# Designing a minibinder for a Trm112 family protein

The binder covers two stretches of a Trm112 family protein from Planctomycetia: a helix near the N-terminus with the loop that follows, and a later loop where hydrophobic side chains lie among charged ones.

Target sequence: MAETDQAWRLLVCPKTQAALVYCGDGLVSSDPQCRLKYPVVGGIPRLIVDEAEQLTQEAWQAVLAKYRK

Starting binder, a 93-residue helical miniprotein: SELEKLIIIFIQIILNAESEERSEKAEKLIKEEFSSKRIIKFLLRLIKLVKKDINEAERITLEFFEELGMPDEYKELVKKLFKTKRKIMKANQ

The predicted pose of the binder on its target:
């Protein structure tokens, strides 16, 4: 529900403004040089750079391969 | 829920303030998705304020969330979002 709402579609990566990929517990930046994962807690996307997890290239590629459409 | 929708649109406004295109999309969405004049007025005012005076934008947001009786974790979220916005603005200079 939340990931398909029009409001969710307006969300972009705060660092690079790249599109975000929803992966169930987070929103992952589609920018390969950024690779940040922002937590989604209680249905709220915490687009806060200090709370983001830096993904390795391998983990990032796996998330995008699985969830990107 | 209308509260979740408010939070999501609030986040979008803060993060996309520099984009005229995204701000215009947010204005359209605000008018389509909310019926409360208080919420609409707040969000439209916020769009104008974030670029002009980020400190005042944060102040009116915390005041509005308090008026709505939002739990303290949402006020904490507001503060952290504005901190991240300030960091991004500095990094882009």
């Amino acid at each position: 529900m939340a990931e398909t709402d029009q409001a969710w579609r307006l969300l972009v990566c705060p660092k690079t403004q790249a599109a975000l990929v929803y992966c169930g517990d987070g929103l992952v930046s589609s920018d390969p040089q950024c690779r940040l994962k922002y937590p989604v807690v209680g249905g709220i996307p915490r687009l806060i750079v200090d709370e983001a997890e830096q993904l390795t290239q391998e983990a990032w590629q796996a998330v995008l391969a699985k969830y990107r459409k | 829920s209308e509260l979740e929708k408010l939070i999501i649109i609030f986040i979008q406004i803060i993060l996309n303030a520099e984009s005229e295109e995204r701000s215009e999309k947010a204005e359209k969405l605000i008018k389509e998705e909310f019926s409360s004049k208080r919420i609409i007025k707040f969000l439209l005012r916020l769009i104008k304020l974030v670029k002009k005076d980020i400190n005042e934008a944060e102040r009116i947001t915390l005041e509005f969330f308090e008026e709505l009786g939002m739990p303290d974790e949402y006020k904490e979220l507001v503060k952290k979002l504005f901190k991240t916005k300030r960091k991004i603005m500095k990094a882009n200079q």

Every structure and outcome here is computed, with binding judged at the modelled interface rather than measured. Each design makes swaps in the template, meaning the best binder so far.

## Design 1

Binder Gln12 rests on target Leu10 and Leu11, and binder Leu77 on target Arg46. Would the p.Gln12Trp, p.Leu77Tyr variant be predicted to bind less well than the template?

Result: Yes, far less well. Both rings find contacts, including hydrogen bonds to the target backbone at Leu10 and Pro45, but binder Thr84 loses its bond to target Val49 and helix 2 loses contacts. The added bulk may unseat the binder.

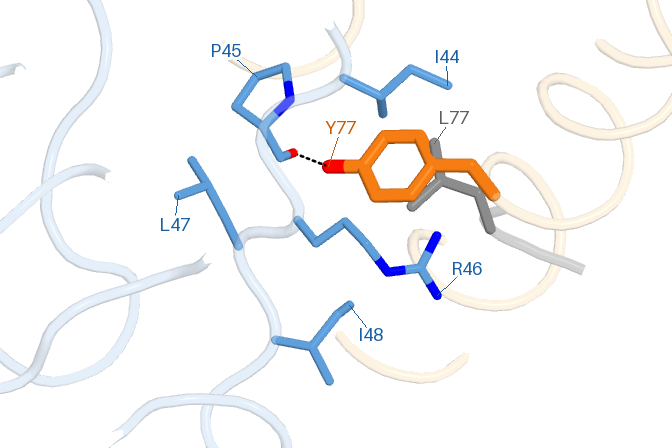
The p.Leu77Tyr swap beside target Ile44 to Ile48, with the old side chain gray, the new one orange and target residues blue. Here and below, any dashes link polar atoms that lie close in one sampled model; the text counts only contacts that most of the models share.

## Design 2

Binder Glu24, in helix 2, has no steady target contact. Does p.Glu24Arg make the binder stick better in the model?

Result: No, predicted binding stays roughly where it is. Arginine makes no steady contact either, which probably explains why reversing the charge matters little.

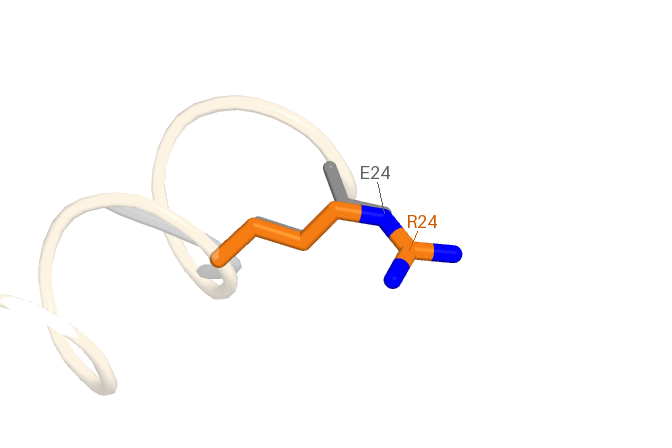
The p.Glu24Arg swap, with no target residue near enough to draw.

## Design 3

Binder Ile7 lies against target Ile44, while binder Lys83 grazes target Asp50. Do p.Ile7Thr and p.Lys83Asn give the target a stronger predicted partner?

Result: No, a weaker one. Thr7 still meets Ile44, but Asn83 has no steady partner, and binder Thr84 lets go of target Ile48 and Val49. Either the reduced hydrophobic surface or the lost positive charge could contribute.

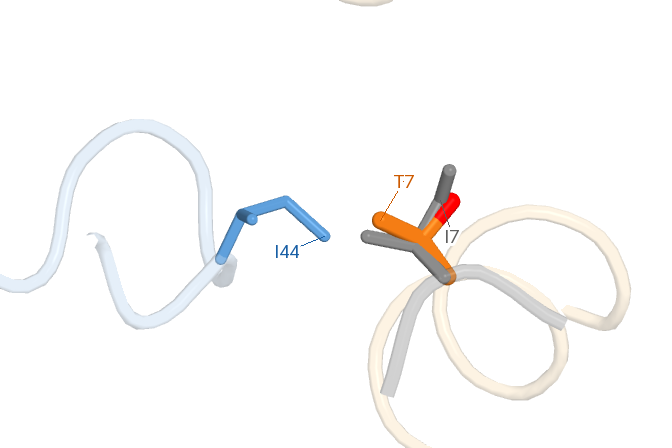
The p.Ile7Thr swap beside target Ile44.

## Design 4

Binder Ala26 has no steady contact, and binder Leu29 sits on target Gln6 and Ala7. Is predicted binding lower or higher after p.Ala26Trp and p.Leu29Tyr?

Result: Much lower. Trp26 only brushes target Leu10, and Tyr29 trades leucine's packing for a hydrogen bond to target Asp5. Binder Lys25 and Thr84 also lose their hold, suggesting that two large rings fit poorly here.

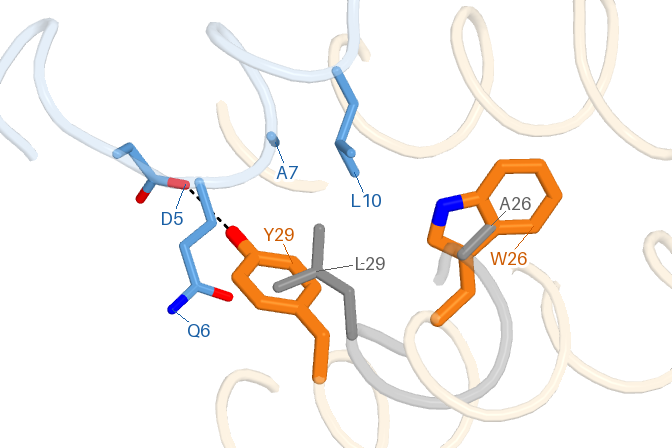
The p.Leu29Tyr and p.Ala26Trp swaps near target Asp5, Gln6, Ala7 and Leu10.

## Design 5

Binder Leu15 touches target Pro14 and Leu47, and binder Leu77 touches target Arg46. Would p.Leu15Ile with p.Leu77Trp be expected to weaken binding?

Result: Yes, greatly. Ile15 keeps the same partners and Trp77 adds target Ile44, yet binder Thr84 loses its bond to target Val49. As in design 1, a ring at 77 is suspect, though neither design isolates it.

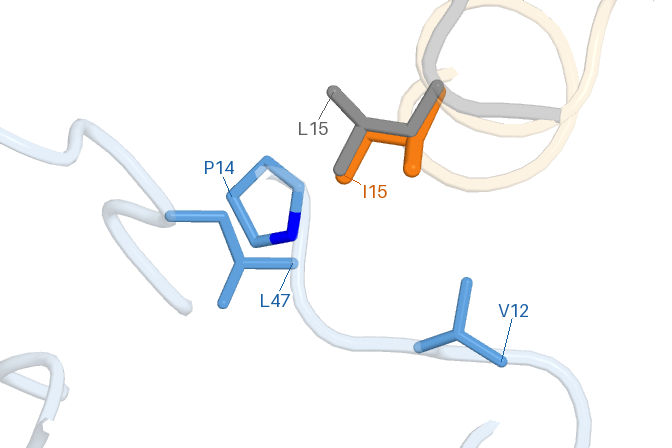
The p.Leu15Ile swap beside target Val12, Pro14 and Leu47.

## Design 6

In helix 1, binder Glu4 skims target Gly42 and Ile44, and binder Ile8 nestles against target Ala7, Trp8 and Pro45. Do p.Glu4Thr and p.Ile8Val help the modelled binder stick?

Result: Yes, predicted binding improves, and this becomes the template. Thr4 settles on Ile44, while Val8 keeps isoleucine's partners and adds target Leu11. Shorter, uncharged side chains may let the helix sit more snugly on this hydrophobic patch.

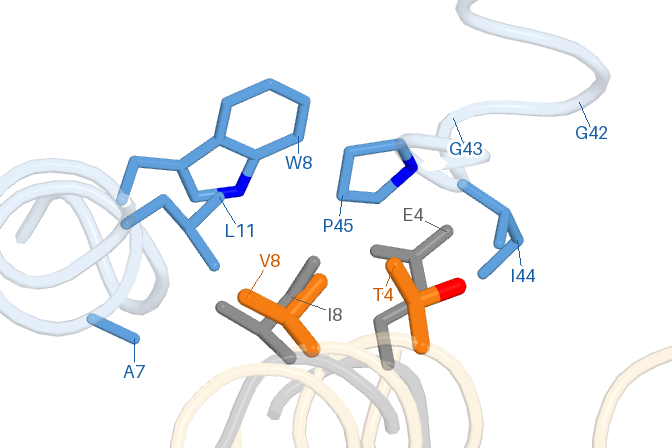
The p.Ile8Val and p.Glu4Thr swaps near target Ala7, Trp8, Leu11, Ile44 and Pro45.

## Design 7

Binder Lys5 only just reaches target Glu3. Does p.Lys5Leu make a stronger partner in the prediction?

Result: No, an equivalent one, so the template stays. Leucine rests on target Thr4, apparently exchanging one peripheral contact for another.

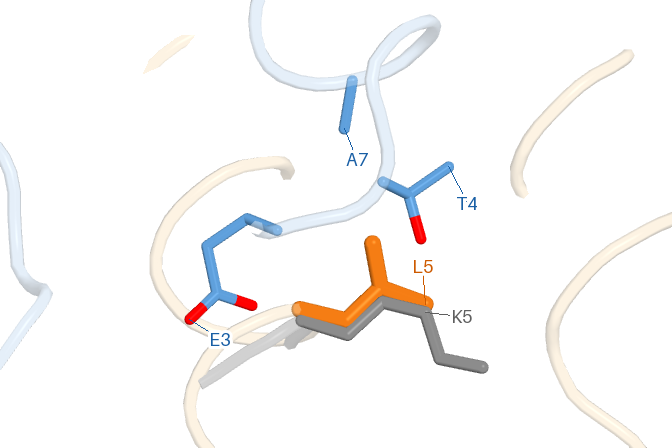
The p.Lys5Leu swap near target Glu3, Thr4 and Ala7.

## Design 8

In helix 5, binder Tyr74 has no steady contact, while binder Thr84 touches target Ile48 and hydrogen-bonds to the backbone of Val49. Is computed binding lower or higher after p.Tyr74Gly and p.Thr84Gln?

Result: Higher, and both swaps carry forward. Gln84 lies on target Pro14 and bonds to the backbone of both Leu47 and Val49, although binder Lys87 loses its salt bridge to target Asp50. Glutamine's longer reach and its amide, which both donates and accepts hydrogen bonds, plausibly suit this loop. Gly74 makes no steady contact, but its share of the gain is unknown.

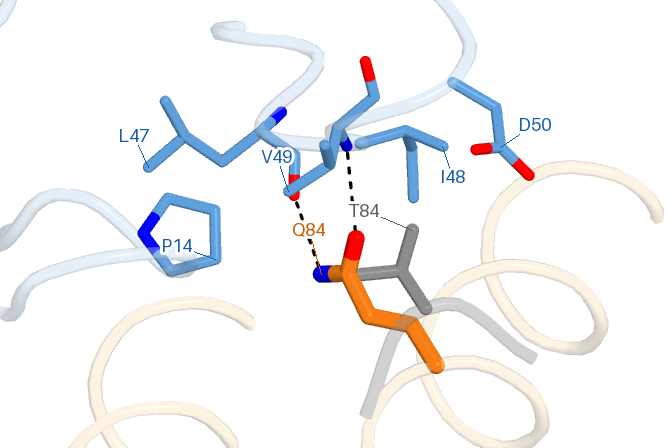
The p.Thr84Gln swap beside target Pro14 and Leu47 to Asp50.

## Design 9

Binder Gln12 now rests on target Leu10, and binder Arg22 grazes target Val12. Would the p.Gln12Phe, p.Arg22Val variant be predicted to bind less well?

Result: No, about as well, and the template stays. The binder shifts, placing Phe12 on target Arg46, Leu47 and Ile48, while Val22 skims Leu10. Binder Lys5 and Val8 replace Thr4 and Ile7 on target Ile44, so gains and losses may cancel.

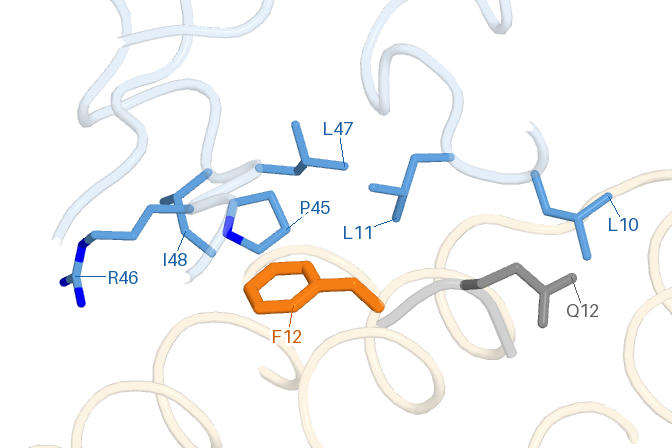
The p.Gln12Phe swap near target Leu10, Leu11 and Pro45 to Ile48.

## Design 10

Binder Lys25, in helix 2, leans on target Leu10. Does p.Lys25Arg make the binder stick better in the model?

Result: Yes, predicted binding improves, making this the template. Arg25 still leans on Leu10, but the binder repositions. Its Lys5 bonds to the backbone of target Gly42 and joins Val8 on target Ile44, while its Gln12 bonds to the target backbone at Pro45 and Leu47. Arginine may favor this arrangement, though a similar shift brings no gain in design 9, so the contacts explain only so much.

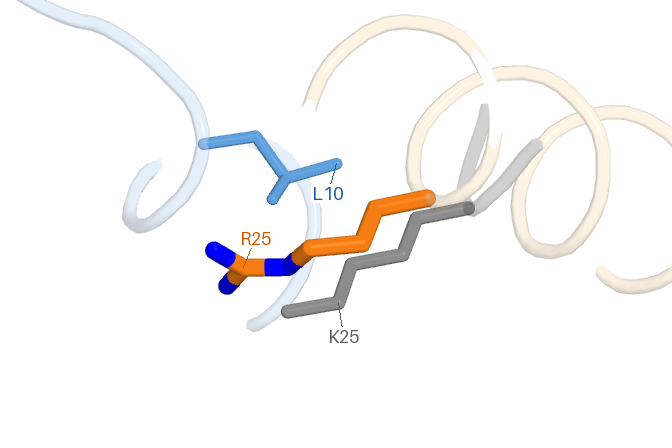
The p.Lys25Arg swap beside target Leu10.

## Design 11

Binder Lys5 holds target Gly42 and Ile44, and binder Gln12 holds target Pro45 and Leu47. Do p.Lys5Ala and p.Gln12Glu yield a stronger predicted partner?

Result: No, an equivalent one, and the template stays. Ala5 barely reaches the target, while Glu12 keeps the packing and the Leu47 bond. The lost hydrogen bonds to Gly42 and Pro45 seem dispensable in this pairing.

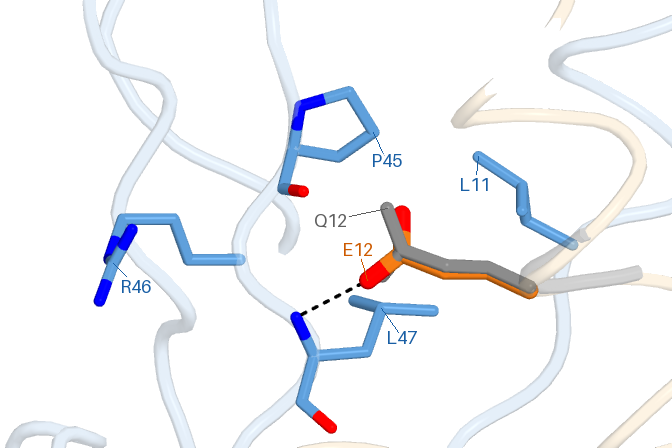
The p.Gln12Glu swap near target Leu11, Pro45, Arg46 and Leu47.

## Design 12

Binder Glu18, in a loop, touches target Gln17. Binder Glu76 forms a salt bridge with target Arg46 but sits near the like-charged Glu51. Is predicted binding lower or higher after p.Glu18Asp and p.Glu76Gln?

Result: Neither; it is essentially the same. Asp18 still touches Gln17, and Gln76 has no steady contact. Removing an attraction and a repulsion together may balance out.

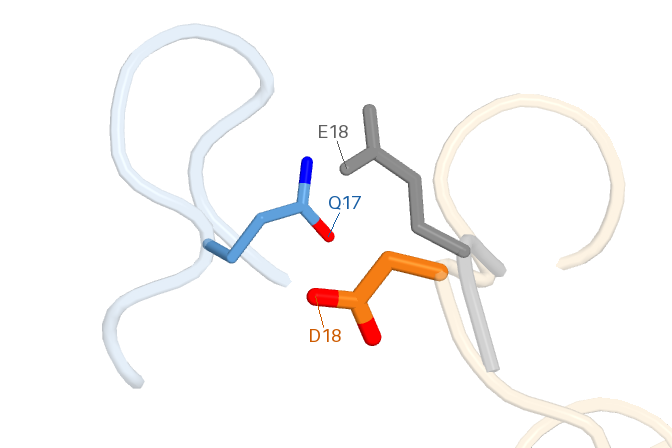
The p.Glu18Asp swap beside target Gln17.

## Design 13

Binder Glu18 touches target Gln17, and binder Glu33 brushes target Glu3. Would p.Glu18Gln with p.Glu33Leu be expected to bind less well than the template?

Result: No, about as well. Gln18 keeps its partner and Leu33 rests on Glu3, while nearby hydrogen bonds rearrange. Neither negative charge appears important.

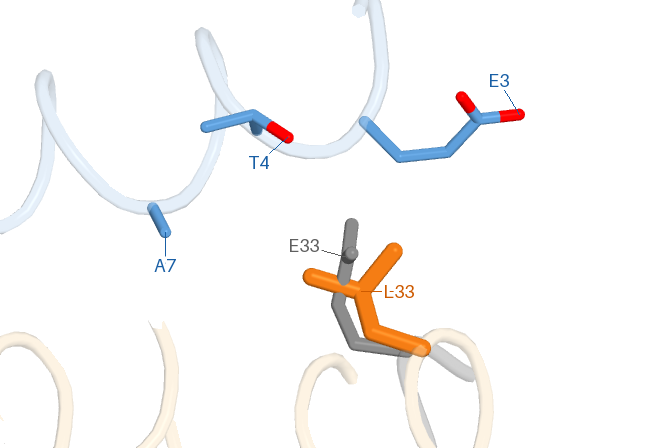
The p.Glu33Leu swap near target Glu3, Thr4 and Ala7.

## Design 14

Binder Ile9 now sits among target Ala7, Trp8, Leu11 and Pro45, and binder Arg25 lies on target Leu10. Do p.Ile9Trp and p.Arg25Leu improve modelled binding?

Result: No, they make it worse. Both keep their partners, and Trp9 adds a bond to the backbone of target Gly43, but binder Leu29 leaves target Gln6 and Ala7. Crowding by tryptophan or the loss of arginine could be responsible.

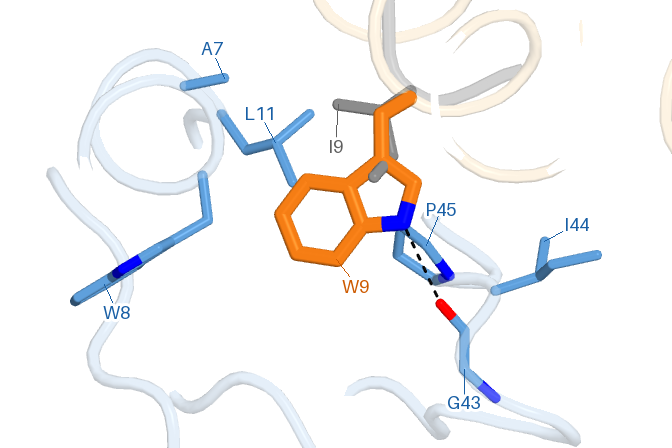
The p.Ile9Trp swap among target Ala7, Trp8, Leu11 and Gly43 to Pro45.

## Design 15

Binder Asn16 touches target Pro14 and bonds through its backbone to Gln17. Binder Gln84 also touches Pro14 and bonds to the target backbone at Leu47 and Val49. Do p.Asn16Met and p.Gln84Met give a stronger predicted partner?

Result: No, a much weaker one. Met16 merely grazes Gln17, and the binder shifts. Met84 lies against target Pro14, Ile48 and Val49 without hydrogen bonds, suggesting that packing cannot replace them.

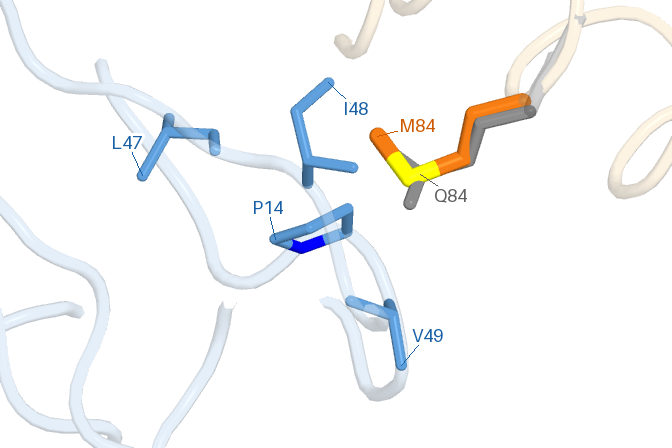
The p.Gln84Met swap beside target Pro14, Leu47, Ile48 and Val49.

## Design 16

Binder Glu33 makes only glancing contact with target Glu3. Is computed binding lower or higher after p.Glu33Asp?

Result: Neither; it hardly moves. The shorter acid skims target Ala7 instead, consistent with a tolerant position at the rim.

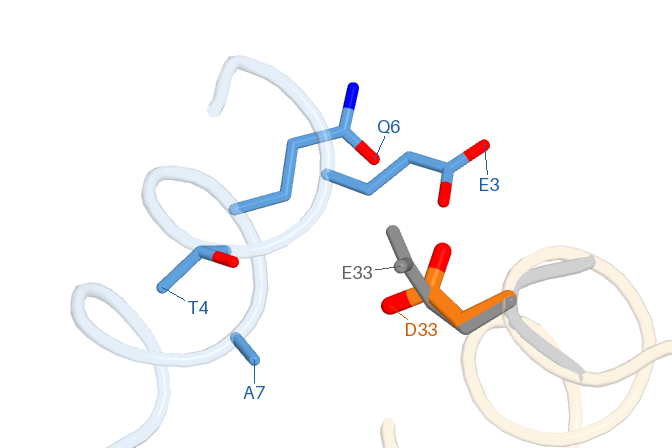
The p.Glu33Asp swap near target Glu3, Thr4, Gln6 and Ala7.

## Design 17

Binder Ile9 occupies the patch of target Ala7, Trp8, Leu11 and Pro45, while binder Glu32 brushes target Gln6. Would the p.Ile9Phe, p.Glu32His variant be predicted to bind less well?

Result: Yes, less well. Phe9 keeps the same neighbors and His32 bonds to target Glu3, so the contacts do not explain the drop. Alongside design 14, it hints that rings fit position 9 poorly.

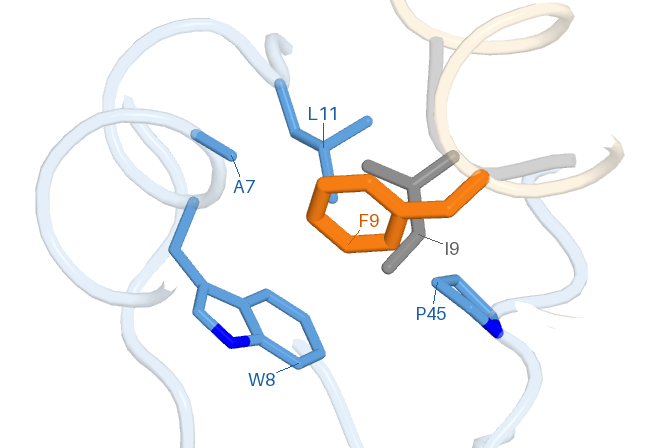
The p.Ile9Phe swap among target Ala7, Trp8, Leu11 and Pro45.

## Design 18

Binder Gln84 spans target Pro14 and the backbone of Leu47 and Val49. Does p.Gln84Val make the modelled binder stick better?

Result: No, predicted binding is far worse. Val84 touches only target Ile48, and helix 1 slips back toward its earlier position. Short and nonpolar, valine cannot supply glutamine's hydrogen bonds, the likely cause.

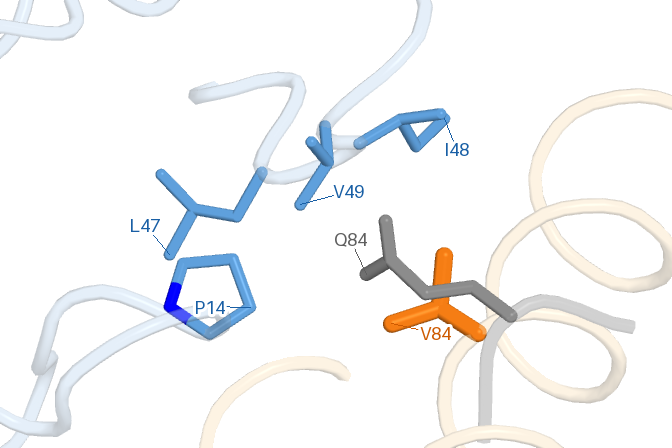
The p.Gln84Val swap beside target Pro14, Leu47, Ile48 and Val49.

## Design 19

The template's Gln84 rests on target Pro14 and hydrogen-bonds to Leu47 and Val49. Does p.Gln84His give the target a stronger predicted partner?

Result: No, a far weaker one. His84 lies on Val49 without either bond, and the binder shifts again. Polarity alone seems insufficient, perhaps because the ring lacks the amide's reach and geometry.

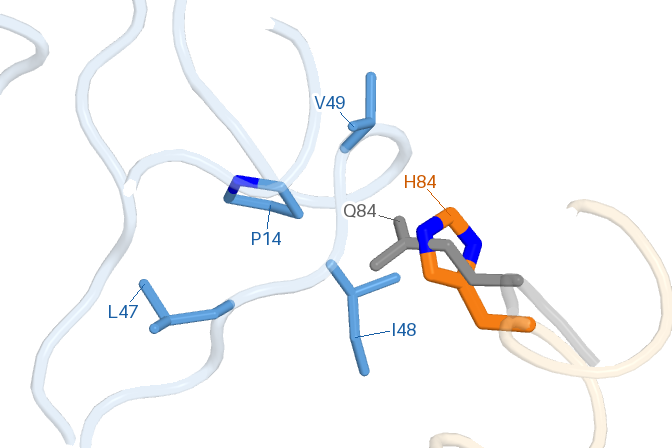
The p.Gln84His swap beside target Pro14, Leu47, Ile48 and Val49.

## What this target wants from a binder

The best overall is design 10, predicted to bind far better than the starting binder. It carries p.Glu4Thr, p.Ile8Val, p.Lys25Arg, p.Tyr74Gly and p.Thr84Gln.

Final sequence: SELTKLIVIFIQIILNAESEERSERAEKLIKEEFSSKRIIKFLLRLIKLVKKDINEAERITLEFFEELGMPDEGKELVKKLFKQKRKIMKANQ

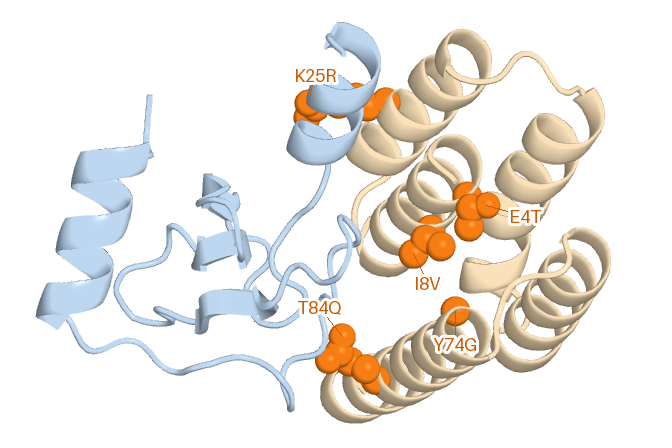
The final complex, with the target pale blue, the binder pale orange and side chains that differ from the start as orange spheres.

The predictions most clearly favor glutamine at binder position 84, bonding to the target backbone at Leu47 and Val49. Nearby, binder Leu77 and Leu81 cover target Ile48.

In helix 1, they favor modest aliphatic side chains: Val8 on target Ile44, and Ile9 and Ile13 on the patch around target Ala7 and Leu11. In helix 2, they prefer arginine to lysine at 25, against target Leu10, with Leu29 alongside. Binder positions 5, 18, 24, 33 and 76 tolerate the swaps tried, and 12 can take glutamate or phenylalanine in the pairings tested.

The predictions argue against replacing Gln84 with valine, histidine or methionine, and against aromatic rings at binder positions 9, 26, 29 and 77. The case against methionine and those rings is less certain, since each comes with a second swap.